Editing a nanobody against a CFEM domain-containing protein

The target is a CFEM domain-containing protein from Hypocreomycetidae, possibly one domain of it: MHLTAAIVAFCAIAVSAQDLGGLPECAKPCFIDNFPKSGCSNPNDYSCLCQSKNYIEAVTGCVVQKCQGTDLLDARQWAAEKCKAAGHPI

The starting binder is a nanobody, numbered sequentially along its chain: QVQLVESGGGVVQAGGSLRLSCAASGSTDNIFWYAWYRQAPGNVRRLVAAIFVENGVTNYEDSVRGRFTISRDNAENTVSLQMNSLKPEDTAIYYCNVNLSSRSIFSLDESWGQGTQVTVSS

Predicted starting complex, target first:
Amino acid sequence: MHLTAAIVAFCAIAVSAQDLGGLPECAKPCFIDNFPKSGCSNPNDYSCLCQSKNYIEAVTGCVVQKCQGTDLLDARQWAAEKCKAAGHPI
Amino acid sequence: QVQLVESGGGVVQAGGSLRLSCAASGSTDNIFWYAWYRQAPGNVRRLVAAIFVENGVTNYEDSVRGRFTISRDNAENTVSLQMNSLKPEDTAIYYCNVNLSSRSIFSLDESWGQGTQVTVSS
Repeated sequence: MHLTAAIVAFCAIAVSAQDLGGLPECAKPCFIDNFPKSGCSNPNDYSCLCQSKNYIEAVTGCVVQKCQGTDLLDARQWAAEKCKAAGHPI
Repeated sequence: QVQLVESGGGVVQAGGSLRLSCAASGSTDNIFWYAWYRQAPGNVRRLVAAIFVENGVTNYEDSVRGRFTISRDNAENTVSLQMNSLKPEDTAIYYCNVNLSSRSIFSLDESWGQGTQVTVSS
């Protein structure tokens, strides 16, 4: 039973949080849960994410359903600025 | 591009109703959503209501929920805002807005009307 600690450490390294600071709370699951649809290897690589049609569509549909009022507009502003900053304004 | 013309603003007593209308013309096939915003003197422009073209989902600012109704007439490219139970705090310039892009919250491509004044007297 000598391998358990090393395996746990490896799994912790593989769980990279997506940096969603400033994004309204209602939208955060939309970005996180739809990352597997992106085809990207890094959840913070907006150069990749902003060119992924599947990710863009999935996150958009999710946010429209989950966010209301100013939270929806704040999520839109946040998302659009990420793609603009990555050189891929949509 | 898209041109937006608002109508229906005016002066009304507290507790009254108004219906705003916005006619869209031009390249309207790419509209993702219609929205109404308002700007009170000395304040930033804020969302009041939005309606999404594909599925008709509506969004409202909390302070207007239950009092205002956004609706869309697809045949006429017109969006309306029915405003009931008006309060002096609803006094503002009301702007029609469209998001014009690729069916995405990742876009800020939009057009604005010139605005229509709503004044609610106490």

All structures and outcomes here are computed predictions, untested by experiment.

Before F to I at position 106 of the binder goes on the order sheet, does it hurt predicted binding?

Result: Yes, predicted binding suffers badly. In the starting design, F106 in the binder's CDR3 loop rests against target F31, I56, V59, A79, C83 and I90. Isoleucine cannot be placed reliably, so its contacts are unknown, but it may fill this hydrophobic pocket less well than a flat ring. The starting design remains the running best.

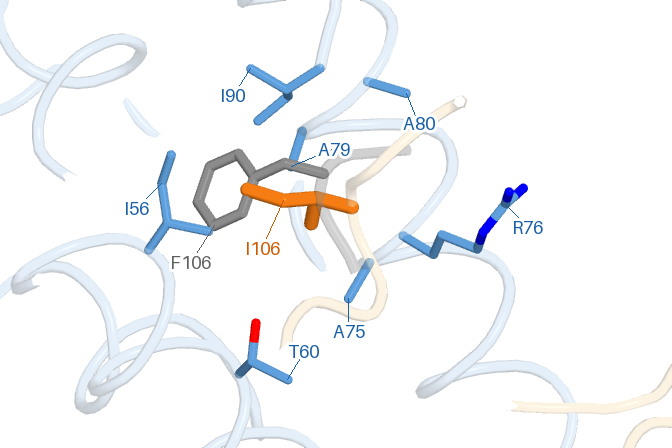
F to I at position 106, with the old side chain gray, the new one orange, and target residues including I56, A79 and I90 blue. In every panel, a dashed line is a polar contact in that particular model; some don't hold up in repeat predictions, and the text doesn't count them.

Is the variant with V to L at position 57 predicted to be affinity-enhancing, affinity-reducing or neutral?

Result: Neutral in the prediction, so it is not kept. Either side chain at this CDR2 position only grazes target V64 and Q65, and the extra carbon appears to add little.

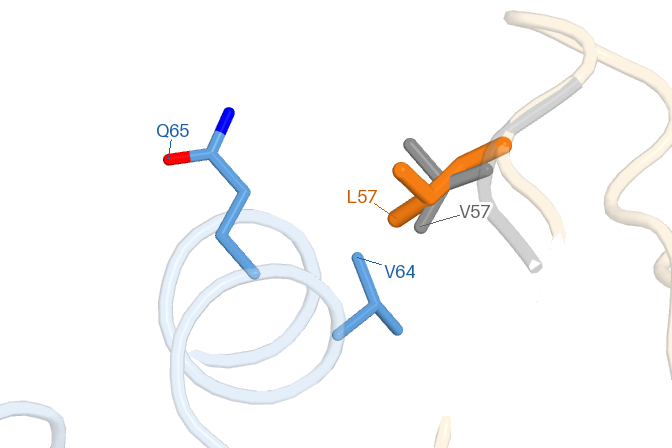
V to L at position 57, beside target V64 and Q65.

Should S to D at position 107 be considered a downgrade from the running best?

Result: Yes, a predicted downgrade, and serine stays. Binder S107 in CDR3 hydrogen-bonds through its backbone to target R76, and both touches target I90 and bonds to its backbone. Aspartate has no dependable placement. One possibility is that its negative charge sits poorly near the backbone oxygens there.

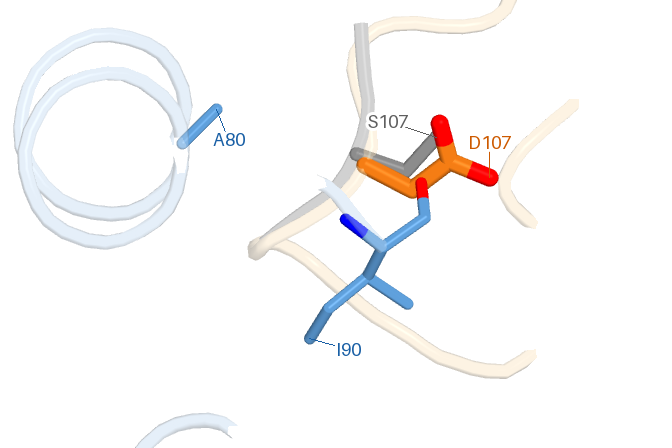
S to D at position 107, with target A80 and I90.

With F to Y at position 52, S to F at position 107 and L to I at position 108, does the modelled binder become less sticky?

Result: No, it is predicted to be about equally sticky, and the edits are dropped. Binder Y52 in CDR2 meets target V64 and L72 as phenylalanine does. In CDR3, F107 trades serine's hydrogen bonds for contact with target I56, C83 and H88, while I108 loses target Q77. Binder F106 gains target Y55 and loses I90. New packing may offset the lost bonds.

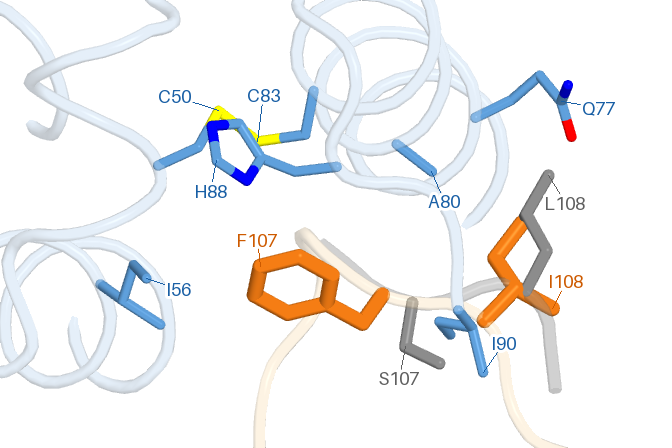
S to F at position 107 and L to I at position 108, with target residues including I56, A80, C83, H88 and I90.

Before S to G at position 104 is ordered, is it expected to hurt binding?

Result: No, it helps predicted binding, and this variant becomes the running best. Both residues only brush target I56 and T60, so glycine may act by letting CDR3 settle differently. Binder R103 gains a hydrogen bond to the backbone of target P89, and binder I105 reaches target F31. Binder N59 moves its bond from the backbone of target G69 to that of C67, while binder F52 and F106 lose target L72 and I90, respectively.

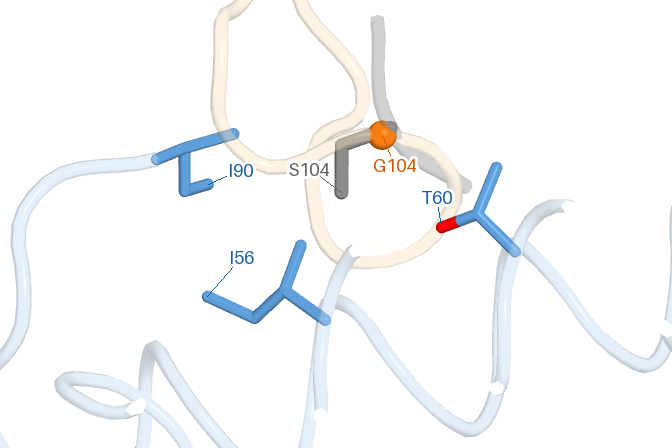
S to G at position 104, near target I56, T60 and I90.

How would you classify V to I at position 57 with L to S at position 108: enhancing, reducing or neutral for predicted affinity?

Result: Strongly affinity-reducing in the prediction, so the pair is rejected. Binder residue 57 moves its contact from target V64 to Q65. Binder L108 lies against target R76, Q77, A80 and I90, whereas S108 offers only a backbone-to-backbone hydrogen bond with I90. Binder R103 also loses its bond to target P89. These losses may matter, but neither edit can be blamed separately.

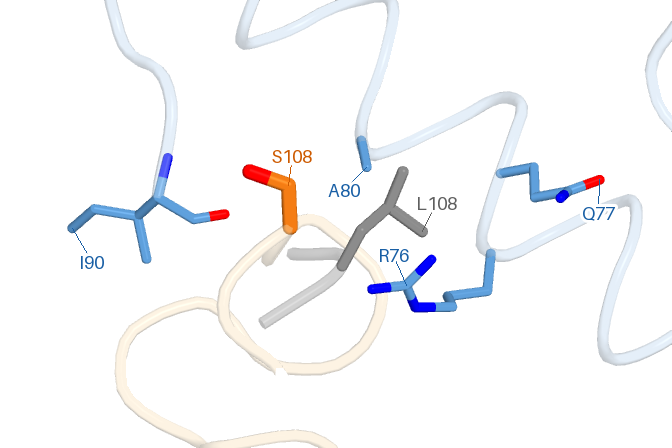
L to S at position 108, with target R76, Q77, A80 and I90.

Is the variant with W to M at position 33, F to L at position 52 and L to S at position 108 a downgrade?

Result: No, a predicted upgrade, and all three edits enter the running best. In CDR1, W33 touches target L72 and R76, while M33 meets target V64. Binder L52 also holds target V64, and binder S108 makes only glancing contact. The framework gains contacts: binder V44 touches target T70, binder R46 touches target G69, and binder L47 bonds backbone to backbone with that glycine. Smaller side chains may let the framework approach. Since serine at 108 also appears in the previous variant, the accompanying edits seem to matter.

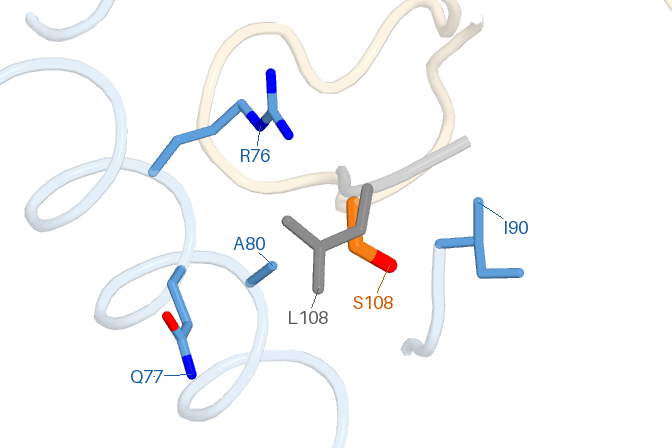
L to S at position 108, shown among target R76, Q77, A80 and I90.

With E to R at position 54 and S to V at position 107, is the binder expected to become less sticky?

Result: Yes, far less sticky as modelled, and neither edit is kept. In CDR2, R54 replaces a like-charge pairing with a salt bridge to target E57, which looks favorable. Binder V107 touches target I90 as serine does, but binder N99 loses contact with target R76. Branched valine might strain the loop, though the contacts do not explain so large a drop.

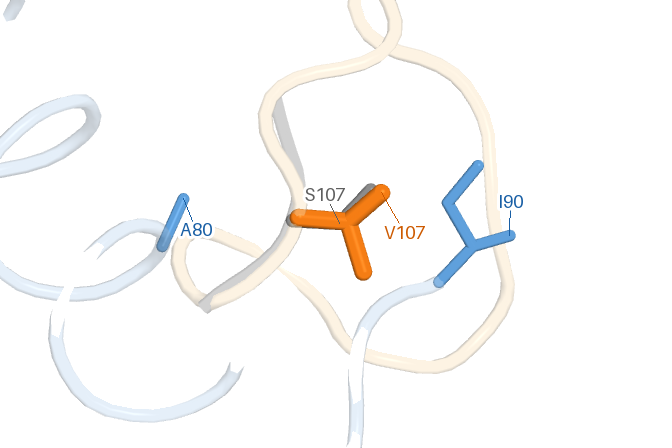
S to V at position 107, with target A80 and I90.

Before N to S at position 59 and S to V at position 108 go on the order sheet, do they hurt predicted binding?

Result: Yes, predicted binding suffers greatly, and the running best stands. In CDR2, S59 keeps asparagine's hydrogen bonds to the backbone of target V64 and C67 but loses target Q65. Binder V108 hardly reaches the target. Binder V44, L47 and Y60 lose their respective links to target T70, G69 and Q68, suggesting that one or both edits unseat the framework.

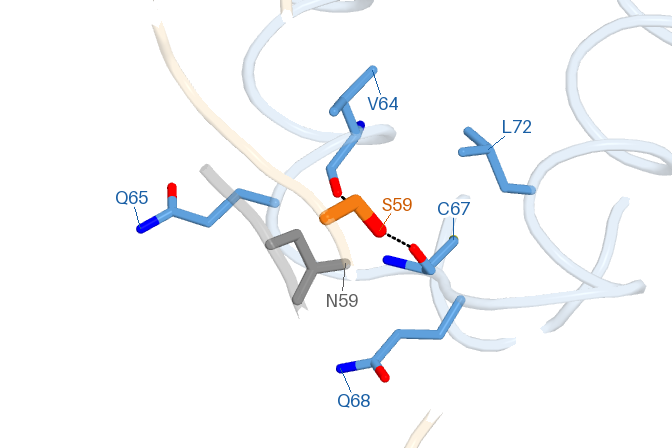
N to S at position 59, with target V64, Q65, C67, Q68 and L72.

Is E to K at position 54 predicted to be affinity-enhancing, affinity-reducing or neutral?

Result: Affinity-enhancing in the prediction, and it joins the running best. Binder E54 places a negative charge near target E57, and lysine turns that likely repulsion into a salt bridge. Binder S101 also gains a hydrogen bond to the backbone of target I90. Arginine forms the same bridge in the earlier variant, which casts suspicion on the accompanying valine at 107 without proving it responsible.

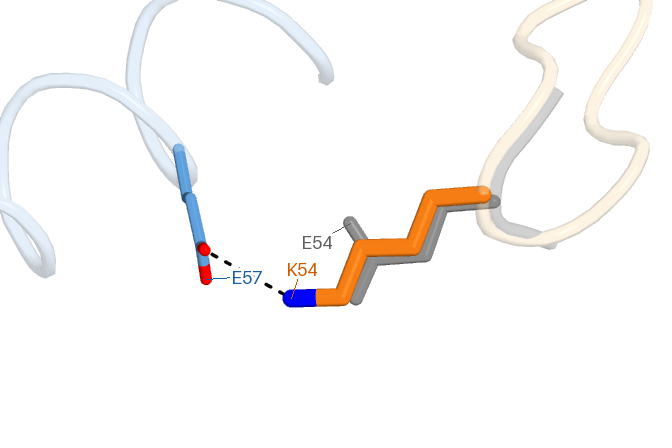
E to K at position 54, beside target E57.

Should V to I at position 57 with S to G at position 101 count as a downgrade?

Result: No, a predicted upgrade, and both edits carry forward. Binder I57 rests on target Q65 just as valine does. In CDR3, G101 gives up serine's bond to target I90 and has no lasting contact. Binder S107 and D109 stop packing against target I90, while binder I105 gains target A79. Glycine may again help the loop settle, but the two edits' effects cannot be separated.

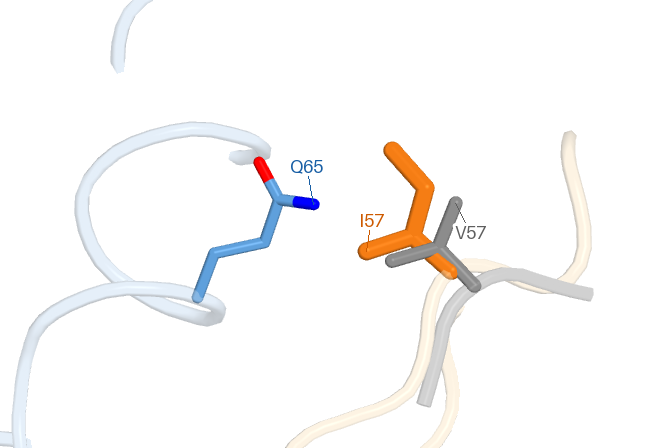
V to I at position 57, beside target Q65.

With S to N at position 102, does the modelled binder become less sticky?

Result: No, it is predicted to be about as sticky, and serine stays. Binder S102 in CDR3 only skims target I56, and asparagine makes no steady contact, so there seems little to gain or lose.

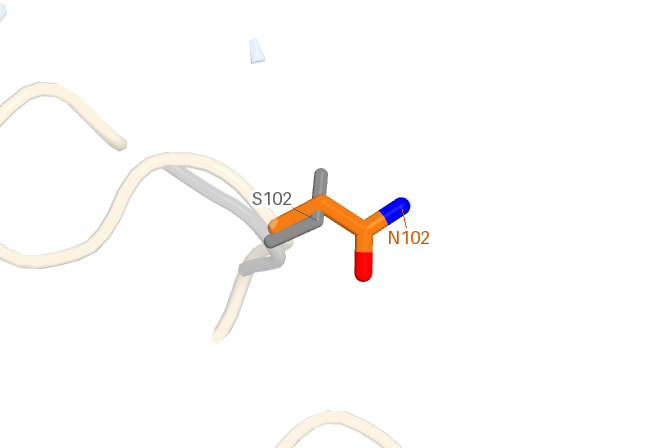
S to N at position 102, with no target residue near enough to draw.

Before ordering F to G at position 32, N to F at position 59 and R to M at position 103, should we expect them to hurt binding?

Result: Yes, predicted binding suffers severely, and all are discarded. In CDR1, G32 loses the ring's contact with target T60. Binder F59 lies against target G61, V64 and Q65 but cannot make asparagine's side-chain hydrogen bonds. In CDR3, M103 keeps target I56 and gains C83, but loses H88, I90 and arginine's bond to the C50 backbone. The binder shifts: its Y37 gains a bond to target R76, its M33 leaves target V64 and L72, and its L47 loses the bond to target G69. Any of the edits could contribute.

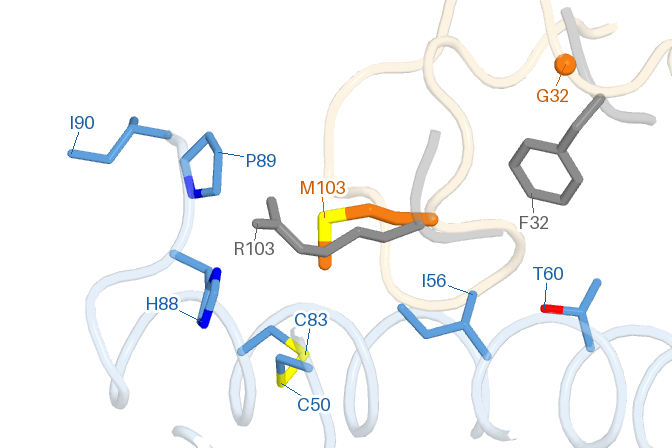
R to M at position 103 and F to G at position 32, with target residues including C50, I56, T60, C83 and H88.

How would you classify F to L at position 32, F to W at position 106 and D to M at position 109 together: enhancing, reducing or neutral for predicted affinity?

Result: Sharply affinity-reducing as computed, so the running best is unchanged. Binder L32 loses target T60. Binder W106 keeps the pocket contacts, adds target Y46 and C50, and bonds to the backbone of target I56, while M109 in CDR3 reaches target I90. However, binder S107 loses its bond to target R76, and binder M33 loses target L72. The larger ring may displace the loop, although this variant does not isolate it.

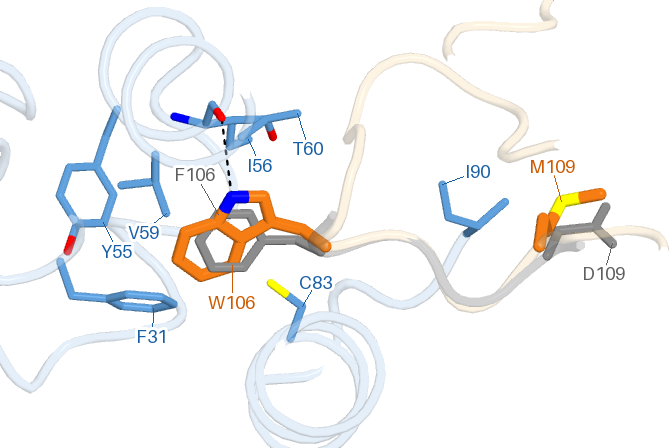
F to W at position 106 and D to M at position 109, with target residues including F31, Y55, I56, C83 and I90.

Is F to S at position 106 a downgrade from the running best?

Result: Yes, a large predicted downgrade, and phenylalanine stays. Binder F106 contacts target F31, Y55, I56, V59, A79 and C83, whereas serine touches only I90. Binder S107 loses its bond to target R76, binder E110 its packing there, and binder R103 its contact with target H88. A small polar side chain probably leaves the hydrophobic pocket unfilled and the loop poorly anchored.

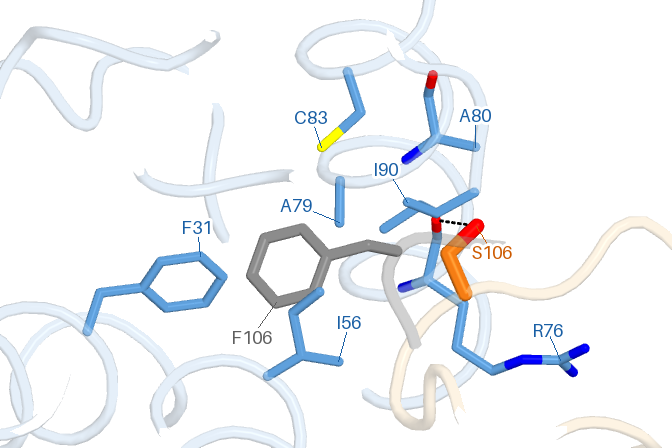
F to S at position 106, with target residues including F31, I56, A79, C83 and I90.

With S to Y at position 107, is the binder expected to become less sticky?

Result: Yes, less sticky in the prediction, so the edit is not kept. Tyrosine leans on target I90 but loses the hydrogen bonds that binder S107 makes to target R76 and the I90 backbone. Binder N99 also loses its bond to target R76. The ring's packing apparently fails to repay those losses.

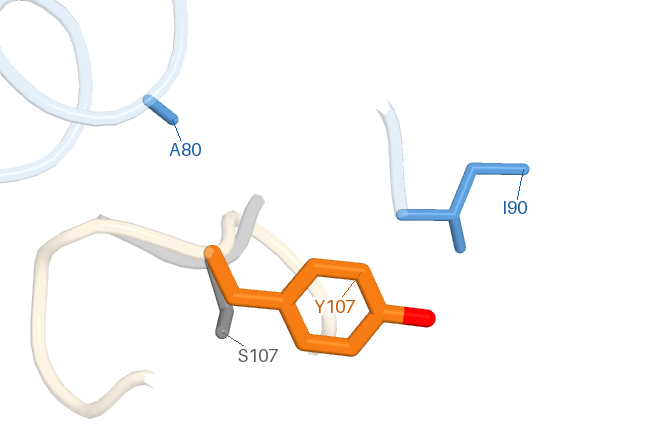
S to Y at position 107, with target A80 and I90.

The best design overall is the variant that adds V to I at position 57 and S to G at position 101. It also carries W to M at position 33, F to L at position 52, E to K at position 54, S to G at position 104 and L to S at position 108. It is predicted to be far better than the start, and its interface is modelled with confidence.

Its sequence is: QVQLVESGGGVVQAGGSLRLSCAASGSTDNIFMYAWYRQAPGNVRRLVAAILVKNGITNYEDSVRGRFTISRDNAENTVSLQMNSLKPEDTAIYYCNVNLGSRGIFSSDESWGQGTQVTVSS

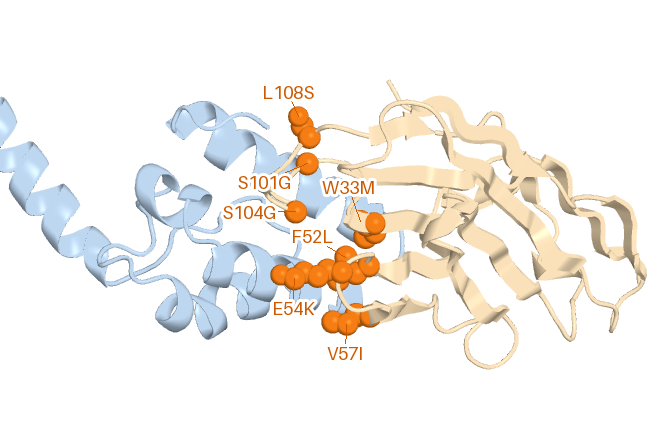
The final complex, with the target pale blue, the binder pale orange and side chains that differ from the start as orange spheres.

Against this target, the predictions favor phenylalanine at binder position 106, in the pocket lined by target F31, Y55, I56, V59, A79 and C83. Beside it, hydrophobic binder I105 covers target T60 and V63, while binder N99, S107 and E110 supply polar partners for target R76. Glycine is favored at binder position 104 and fits at 101, perhaps by freeing the loop.

Outside CDR3, the predictions favor binder K54 opposite the negative target E57, and binder N59 bonding to the target backbone. The best design also sets binder F32 on target T60, the aliphatic binder M33, L52 and I57 around target V64 and Q65, and its framework against target Q68 and G69. Apart from the lysine, support for these choices comes from combined edits.

The predictions argue against isoleucine or serine at binder position 106 and aspartate or tyrosine at 107. Less certainly, they discourage tryptophan at 106, valine at 107, replacing binder F32, N59 or R103, and edits that pull the framework away from the target.